# An antibody Fv against a Belnapia CdiI protein, edit by edit

The starting design is an antibody Fv modelled against the CdiI immunity protein domain-containing protein from Belnapia. Structures and outcomes here are computed rather than measured, so read every effect on binding as a prediction.

Target: MAALYPHLAGFIQAWFHQDCDLDGDDAAIMAKVRQVTTPGERAVIAADIRRFLAGHRGSLADAAFLRHLEPDIDPSADGQPAAWLQEILRRLEES

Starting design: VH: EVQLVQSGAEVKKPGSSVKVSCKASGGTLSYFDVSWVRQAPGQGLEWMGAIFPFRGTTNYAQKFQGRVTITADESTSTAYMELSSLRSEDTAVYYCARYRGRFTRFDYWGQGTLVTVSS VL: NFMLTQPHSVSESPGKTVTISCTRSSGSIGSSYVQWYQQRPGSAPTTVIYENNKRPSGVPDRFSGSIDSSSNSASLTISGLKTEDEADYYCQSRDRGTKEHIFGGGTKLTVL

Folding the sequences together gives this model.
């Protein structure tokens, strides 16, 4: 199912689900992620993100996001989750 | 830009059911959830439930569990709310509304559908 | 579910400031974000405050929101009141346990 990007798929499903507003906006969610994960856990998610973005370009990345990652919601809320994902990568790697 | 257009007003008898539609135009239904919120004459807003069309999952307010069914047809970008075993206190305006979890608000509302339940 | 209690009505003169309270009955007001909606007669609600204190584009900065953990409440403050502010106002928050959206009972604002 999500075997191609298992750490990214698990991360999206755990943190950007239908009720994620209970944890706040993207910045607040990512701060909580950094608080409860190790750098090693974040590194494997980031590696999946980089592989995904390198393998998909433009609007094809948006369709690939929905097909491969099977999210509960579109976390961008505008049909452009690949651009959203680039910002998430930046937030994952903040100290 | 998403707009939510609802079906027209209905008059119903006690004990019957009503099914209200909510069509999203200018966007697709699969990128957001749809909630149903009602308002009895002179009363406040009351959340009834929601559907998350991408997975088809639903969440119903406890008060309406067993009487409400919320569905979606992604091919027509239309959500539906059906309320059964109608009583006079179900007389209300029924709204569909988009809840944007990322932005934590109901940002687009349908125009409302008046359902009158009278004997 | 918790309840959100609002005053039934408030009134104030044009140009003045009004504050509408929203008190949570159980659990912390800070555990979920609070939104505020304005509803004019015959119309659907519109958002004036989300995430406790943020304004959507197009909402004037004379609308502000806050929360207060000591009184377990949220507040909507409208400064420089205008007659077009006369409306019903609802607070709303989510119950973390049930995932339901909880609305306050609503407050009728009269601008005299």
């Amino acid at each position: 199912m999500a075997a191609l990007y298992p750490h990214l798929a698990g991360f999206i499903q755990a943190w950007f689900h239908q009720d994620c507003d209970l944890d706040g906006d993207d910045a607040a969610i990512m701060a909580k992620v950094r608080q409860v994960t190790t750098p090693g856990e974040r590194a494997v998610i980031a590696a999946d993100i980089r592989r995904f973005l390198a393998g998909h370009r433009g609007s094809l990345a948006d369709a690939a996001f929905l097909r491969h990652l099977e999210p509960d919601i579109d976390p961008s809320a505008d049909g452009q989750p690949a651009a959203w994902l680039q910002e998430i990568l930046r937030r994952l790697e903040e100290s | 830009e998403v707009q939510l257009v609802q079906s027209g007003a209905e008059v119903k008898k006690p004990g019957s059911s009503v099914k209200v539609s909510c069509k999203a135009s200018g966007g697709t239904l699969s990128y957001f959830d749809v909630s149903w919120v009602r308002q009895a004459p002179g009363q406040g807003l009351e959340w009834m439930g929601a559907i998350f069309p991408f997975r088809g999952t639903t969440n119903y307010a406890q008060k309406f569990q067993g009487r409400v069914t919320i569905t979606a047809d992604e091919s027509t970008s239309t959500a539906y709310m059906e309320l059964s075993s109608l009583r006079s206190e179900d007389t209300a305006v029924y709204y569909c509304a988009r809840y944007r979890g990322r932005f934590t608000r109901f940002d687009y509302w349908g125009q409302g559908t008046l359902v009158t339940v009278s004997s | 579910n918790f309840m959100l209690t609002q005053p039934h009505s408030v009134s104030e003169s044009p140009g003045k400031t009004v504050t509408i309270s929203c008190t949570r009955s159980s659990g912390s007001i800070g555990s979920s974000y609070v939104q505020w909606y304005q509803q004019r007669p015959g119309s659907a609600p519109t958002t004036v405050i989300y995430e406790n204190n943020k304004r959507p584009s197009g909402v004037p900065d004379r609308f502000s929101g806050s929360i207060d953990s000591s009184s377990n409440s949220a507040s909507l403050t409208i400064s420089g009141l205008k007659t077009e502010d006369e409306a019903d106002y609802y607070c709303q928050s989510r119950d973390r346990g049930t995932k339901e959206h909880i609305f306050g009972g609503g407050t009728k604002l009269t601008v005299l």

Numbering runs sequentially along each chain. Binder residues carry VH or VL; unprefixed residues belong to the target.

The Fv straddles two acidic stretches. On the first, VL R94 forms salt bridges with D19 and D21, VL K99 with D19, and VH R102 with D26, while VH F52 and VH T57 meet Q18. On the second, VH F54 lies against E70, P71 and D72, and VH R55 pairs with D72. Each mutant is compared with the incumbent, the best design so far.

## VH F103G

VH F103, in CDR-H3, has no lasting target contact. Replacing it with glycine probably makes no difference to predicted binding. The glycine only grazes D21, and the ring seems dispensable in this setting. The starting design stays.

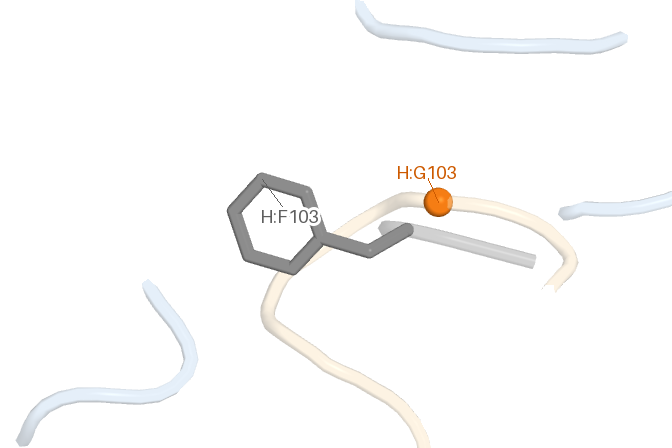
VH F103G, with the old side chain gray and the new residue orange; target residues, blue in other close-ups, are too distant to draw. Only one of the repeated predictions is pictured each time, with dashes for its possible hydrogen bonds; the text goes by what most predictions agree on, which may be fewer bonds.

## VH R55Y, VL Y33W and VL R94E

VH R55 pairs with D72 and hydrogen-bonds to the E70 and P71 backbone, VL Y33 rests on G24, and VL R94 bridges D19 and D21. Honestly, this mutant looks like a step backward in the prediction. It cannot be placed reliably, so its contacts are unknown. Glutamate facing two aspartates is a plausible liability, but the three edits are not separated.

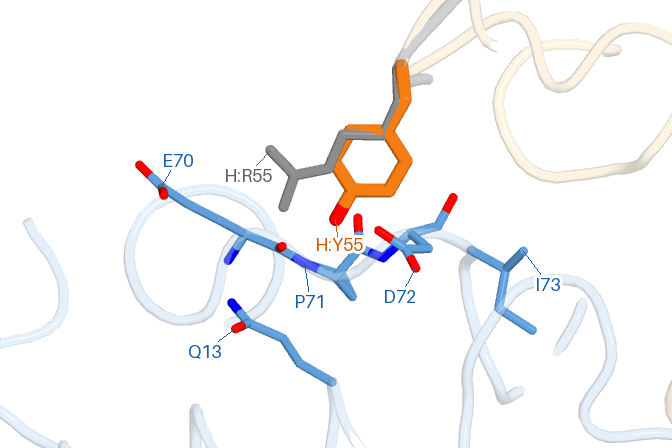
VH R55Y, overlaid on the earlier pose, with Q13, E70, P71, D72 and I73.

## VL R94Y

Besides its salt bridges to D19 and D21, VL R94 in CDR-L3 leans on L22. Once tyrosine takes its place, binding is expected to decrease relative to the incumbent. No dependable pose emerges. Tyrosine offers bulk but no positive charge, which these neighboring carboxylates probably need.

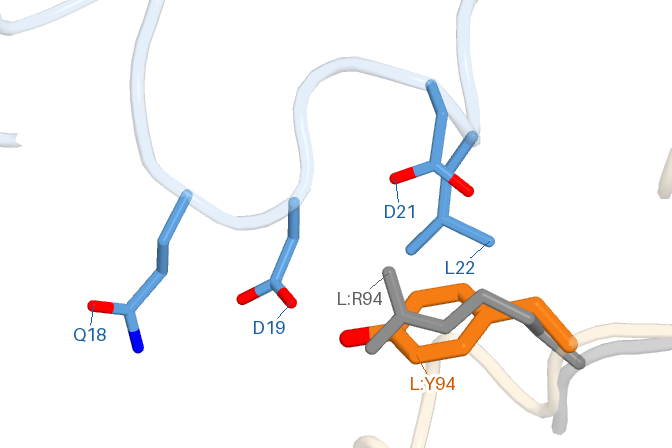
VL R94Y, overlaid on the earlier pose, with Q18, D19, D21 and L22.

## VH T57A

VH T57, in CDR-H2, hydrogen-bonds to Q18. Taken on its own, VH T57A appears to disfavor predicted binding. The mutant's placement is uncertain, but alanine has no hydroxyl, suggesting that this small polar contact matters.

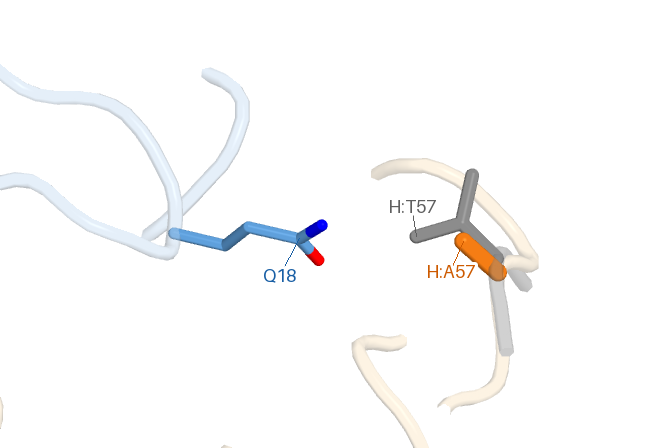
VH T57A beside Q18.

## VH F52Q, VH Y99K and VL R94Y

VH F52 lies against Q18, VH Y99 hydrogen-bonds to D21, and VL R94 pairs with D19 and D21. With these edits in place, the binder is predicted to underperform the incumbent. Its contacts cannot be read with confidence. VL R94Y is unfavorable alone and could explain the result, leaving the other two edits unjudged.

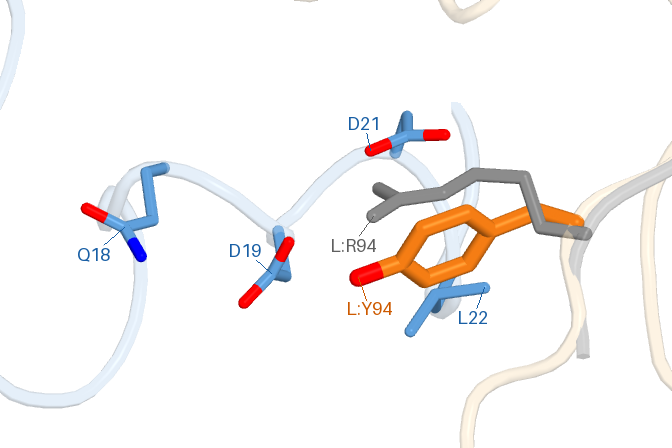
VL R94Y from the triple mutant, overlaid on the earlier pose, with Q18, D19, D21 and L22.

## VH F54Y, VH T104E and VL K99M

VH F54 covers E70, P71 and D72, VH T104 touches D21, and VL K99 pairs with D19. Together, these edits probably impair modelled binding. The complex has no trustworthy pose. Adding an acid near D21 while removing a base near D19 may be costly, though the new tyrosine could also contribute.

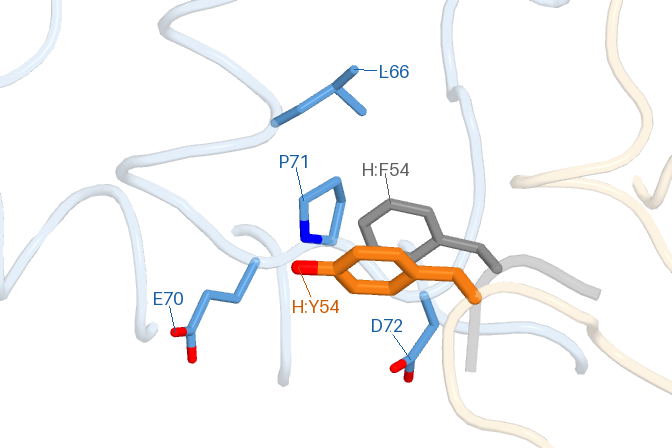
VH F54Y with L66, E70, P71 and D72.

## VH S30R, VH G101S and VL R96K

VH S30 in CDR-H1 makes no consistent contact, and VH G101 in CDR-H3 only brushes D21. VL R96 in CDR-L3 touches L22 and hydrogen-bonds to its backbone, close to the like-charged K32. Once all three edits are made, binding is expected to increase greatly, and this mutant becomes the incumbent.

VH R30 now hydrogen-bonds to the P71 backbone. VH S101 bonds to the backbone of H17 and Q18 and nestles against Q18, D19 and D21, while VL K96 keeps the arginine's contacts. Elsewhere, VH F52 gains D72, VH F54 loses P71, VH R55 loses its E70 backbone bond, and VH D33 comes near D19. New hydrogen bonds on both stretches may explain the gain, but no single edit can claim it.

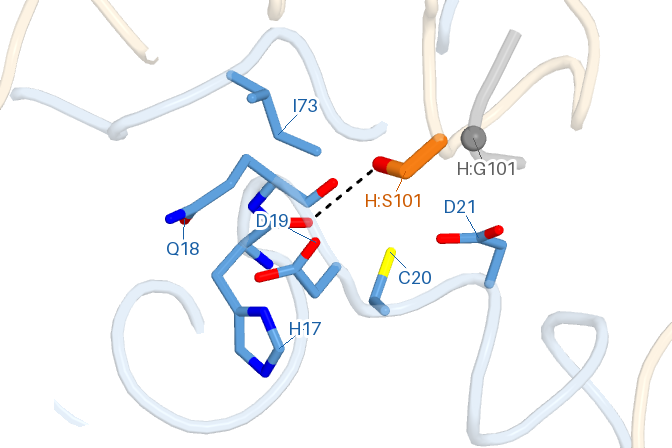
VH G101S with H17, Q18, D19, C20, D21 and I73.

## VH D33V

VH D33, in CDR-H1, sits near another negative charge, D19. Honestly, the valine mutant looks like a large step backward in predicted binding. No reliable pose is found. Removing the charge is evidently not sufficient; a branched, nonpolar side chain may fit this polar spot poorly.

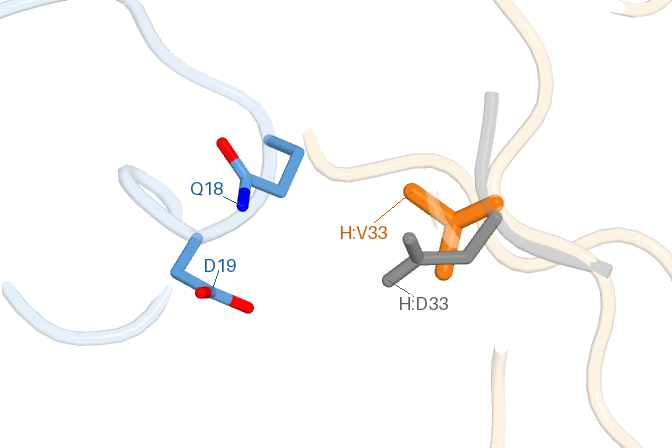
VH D33V, overlaid on the earlier pose, with Q18 and D19.

## VL K99G

VL K99, in CDR-L3, forms a salt bridge with D19 and touches L22. Taken on its own, VL K99G appears to disfavor modelled binding strongly. The Fv's position becomes uncertain. Glycine supplies neither charge nor side-chain packing, and it may also loosen the loop.

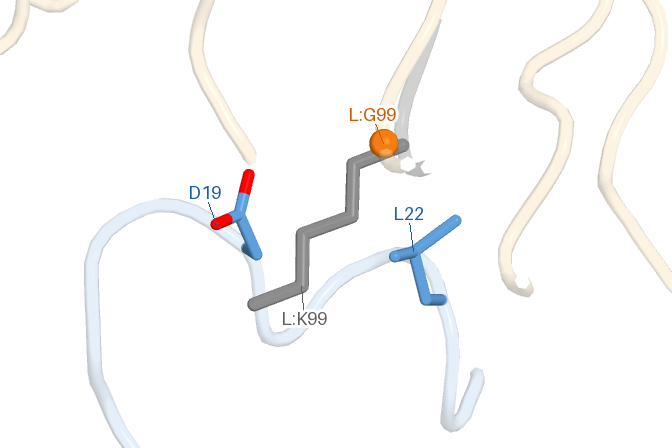
VL K99G, overlaid on the earlier pose, with D19 and L22.

## VH R55H

VH R55, in CDR-H2, makes a salt bridge with D72. With histidine in place, the binder is predicted to underperform the incumbent. VH H55 still touches D72 and hydrogen-bonds to it, and VH R102 picks up A77. A mostly neutral histidine is probably a weaker partner for the carboxylate than arginine.

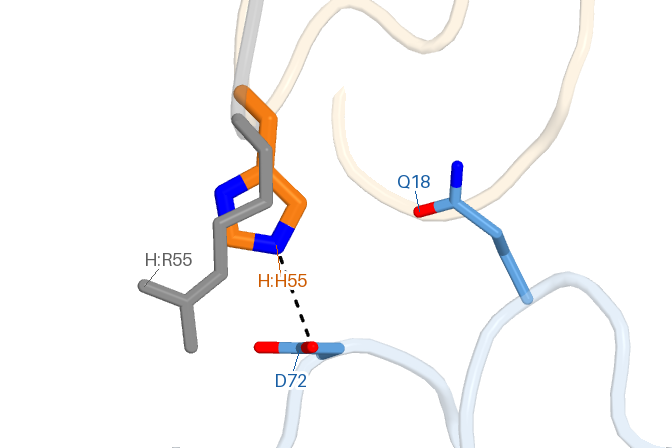
VH R55H with Q18 and D72.

## VH F52N, VH R55F and VH Y99W

VH F52 contacts Q18, D72 and I73, VH R55 pairs with D72, and VH Y99 hydrogen-bonds to D21. This combination probably impairs binding, according to the prediction.

VH N52 scarcely reaches Q18. VH F55 and VH W99 rest against D72 and D21 respectively, without the former polar interactions, and VH S101 loses its backbone bonds. Gains by VH Y31 and VH R102 apparently fail to compensate, though the cost cannot be assigned to one edit.

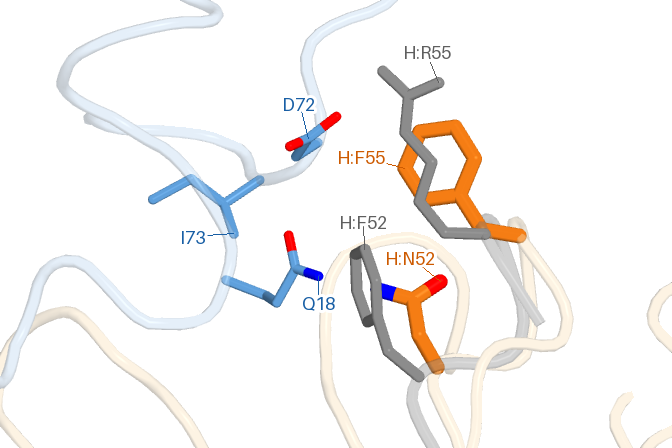
VH F52N and VH R55F with Q18, D72 and I73.

## VH S101L, VH T104S and VL K96R

VH S101 bonds to the H17 and Q18 backbone, VH T104 touches D21, and VL K96 holds L22. Honestly, this mutant looks like a major predicted setback.

The Fv adopts a different pose: VH L101 lies on H17, VH S104 hydrogen-bonds to Q18, and VL R96 pairs with D19 and D21. Leucine may be too large for a site that accepts glycine and serine, although it is not tested alone. Notice that new salt bridges need not mean a better design.

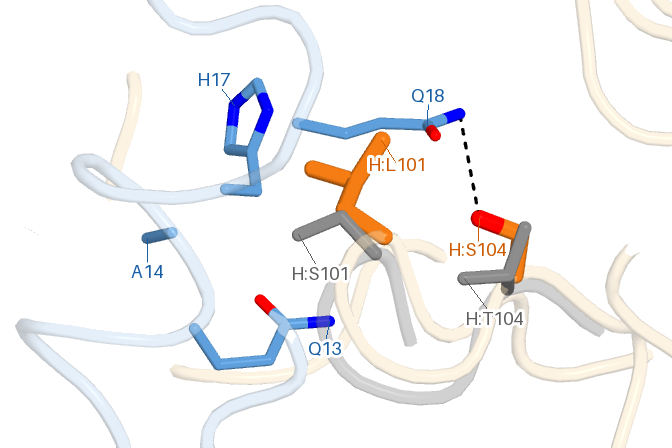
VH S101L and VH T104S, with the earlier binder overlaid on the new pose, beside Q13, A14, H17 and Q18.

## VH D33S

The incumbent still holds VH D33 near D19. Once serine is substituted, binding is expected to increase, and this mutant becomes the incumbent.

VH S33 makes no persistent contact itself. However, VH T57 regains its bond to Q18, VH Y31 meets D74, and VH R100 bonds to the A77 backbone, while VH S101 gives up its backbone bonds. Serine probably relieves repulsion while staying small and polar, which would explain why it fares so differently from valine.

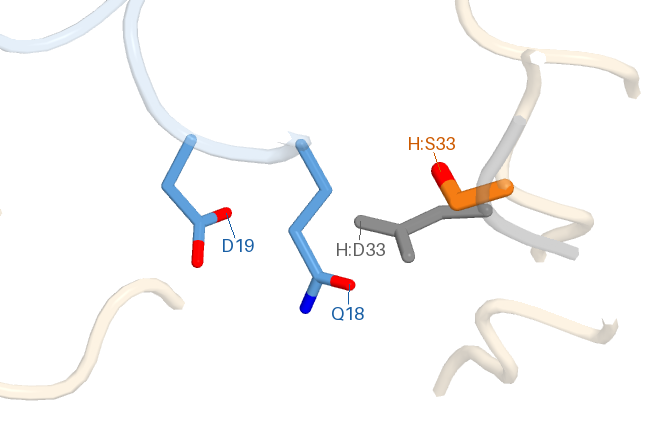
VH D33S with Q18 and D19.

## VL R94Y in the VH S33 background

VL R94 still bridges D19 and D21 and touches L22. Taken on its own, tyrosine here appears to disfavor predicted binding sharply. Again the pose is unresolved. A loss in two backgrounds strengthens the inference that this position needs its positive charge.

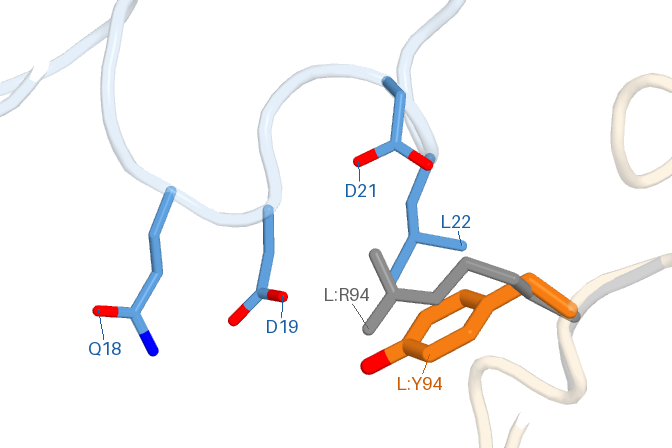
VL R94Y in this background, overlaid on the earlier pose, with Q18, D19, D21 and L22.

## VH F54Y

VH F54, in CDR-H2, now rests on D72. With tyrosine in place, the binder is predicted to fall far below the incumbent. There is no secure pose, so contacts cannot explain the loss. Perhaps the added hydroxyl lacks room or is buried without a partner.

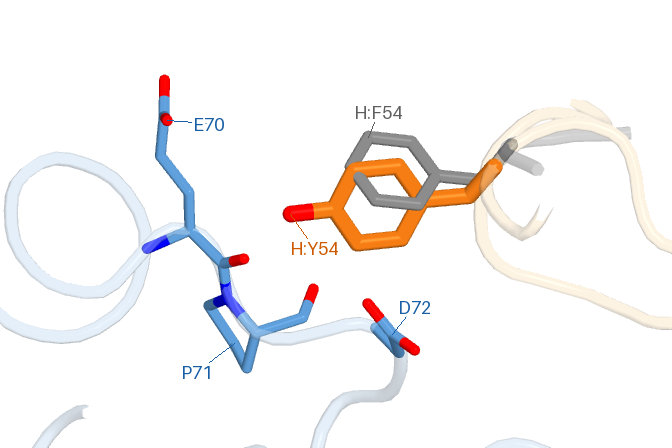
VH F54Y, overlaid on the earlier pose, with E70, P71 and D72.

## VH F52Y

VH F52, also in CDR-H2, spans both stretches by touching Q18, D72 and I73. VH F52Y probably impairs modelled binding severely. The tyrosine retains only Q18, while VH F54 loses D72 and VH T57 loses its bond to Q18. The extra hydroxyl seems to unsettle the fit of the whole loop.

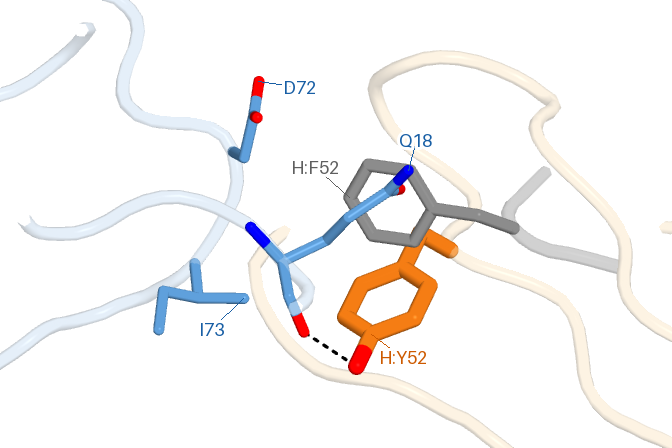
VH F52Y with Q18, D72 and I73.

## The final design and what the target favors

The best design of the series carries VH S30R, VH D33S, VH G101S and VL R96K. It is predicted to bind far better than the start, with a confidently modelled interface.

Final design: VH: EVQLVQSGAEVKKPGSSVKVSCKASGGTLRYFSVSWVRQAPGQGLEWMGAIFPFRGTTNYAQKFQGRVTITADESTSTAYMELSSLRSEDTAVYYCARYRSRFTRFDYWGQGTLVTVSS VL: NFMLTQPHSVSESPGKTVTISCTRSSGSIGSSYVQWYQQRPGSAPTTVIYENNKRPSGVPDRFSGSIDSSSNSASLTISGLKTEDEADYYCQSRDKGTKEHIFGGGTKLTVL

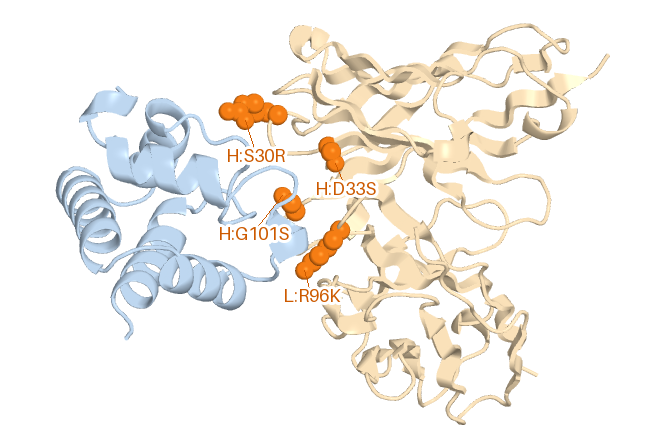
The final complex, with the target pale blue, the binder pale orange and side chains that differ from the start as orange spheres.

The predictions favor positive side chains facing the target's aspartates: VL R94 at D19 and D21, VL K99 at D19, and VH R55 at D72. VH R102 pairs with D26 and VH Y99 hydrogen-bonds to D21, although neither is tested alone. In CDR-H2, they favor phenylalanine over tyrosine at VH 52 and VH 54, and threonine at VH 57 to bond with Q18.

Small, polar serine is preferred at VH 33. Serine at VH 101, arginine at VH 30 reaching the P71 and D72 backbone, and lysine at VL 96 beside L22 are supported as a group. The predictions argue against removing the salt bridges to D19, D21 and D72, placing aspartate or valine at VH 33, and, more tentatively, adding bulk at VH 101 or negative charge near D21.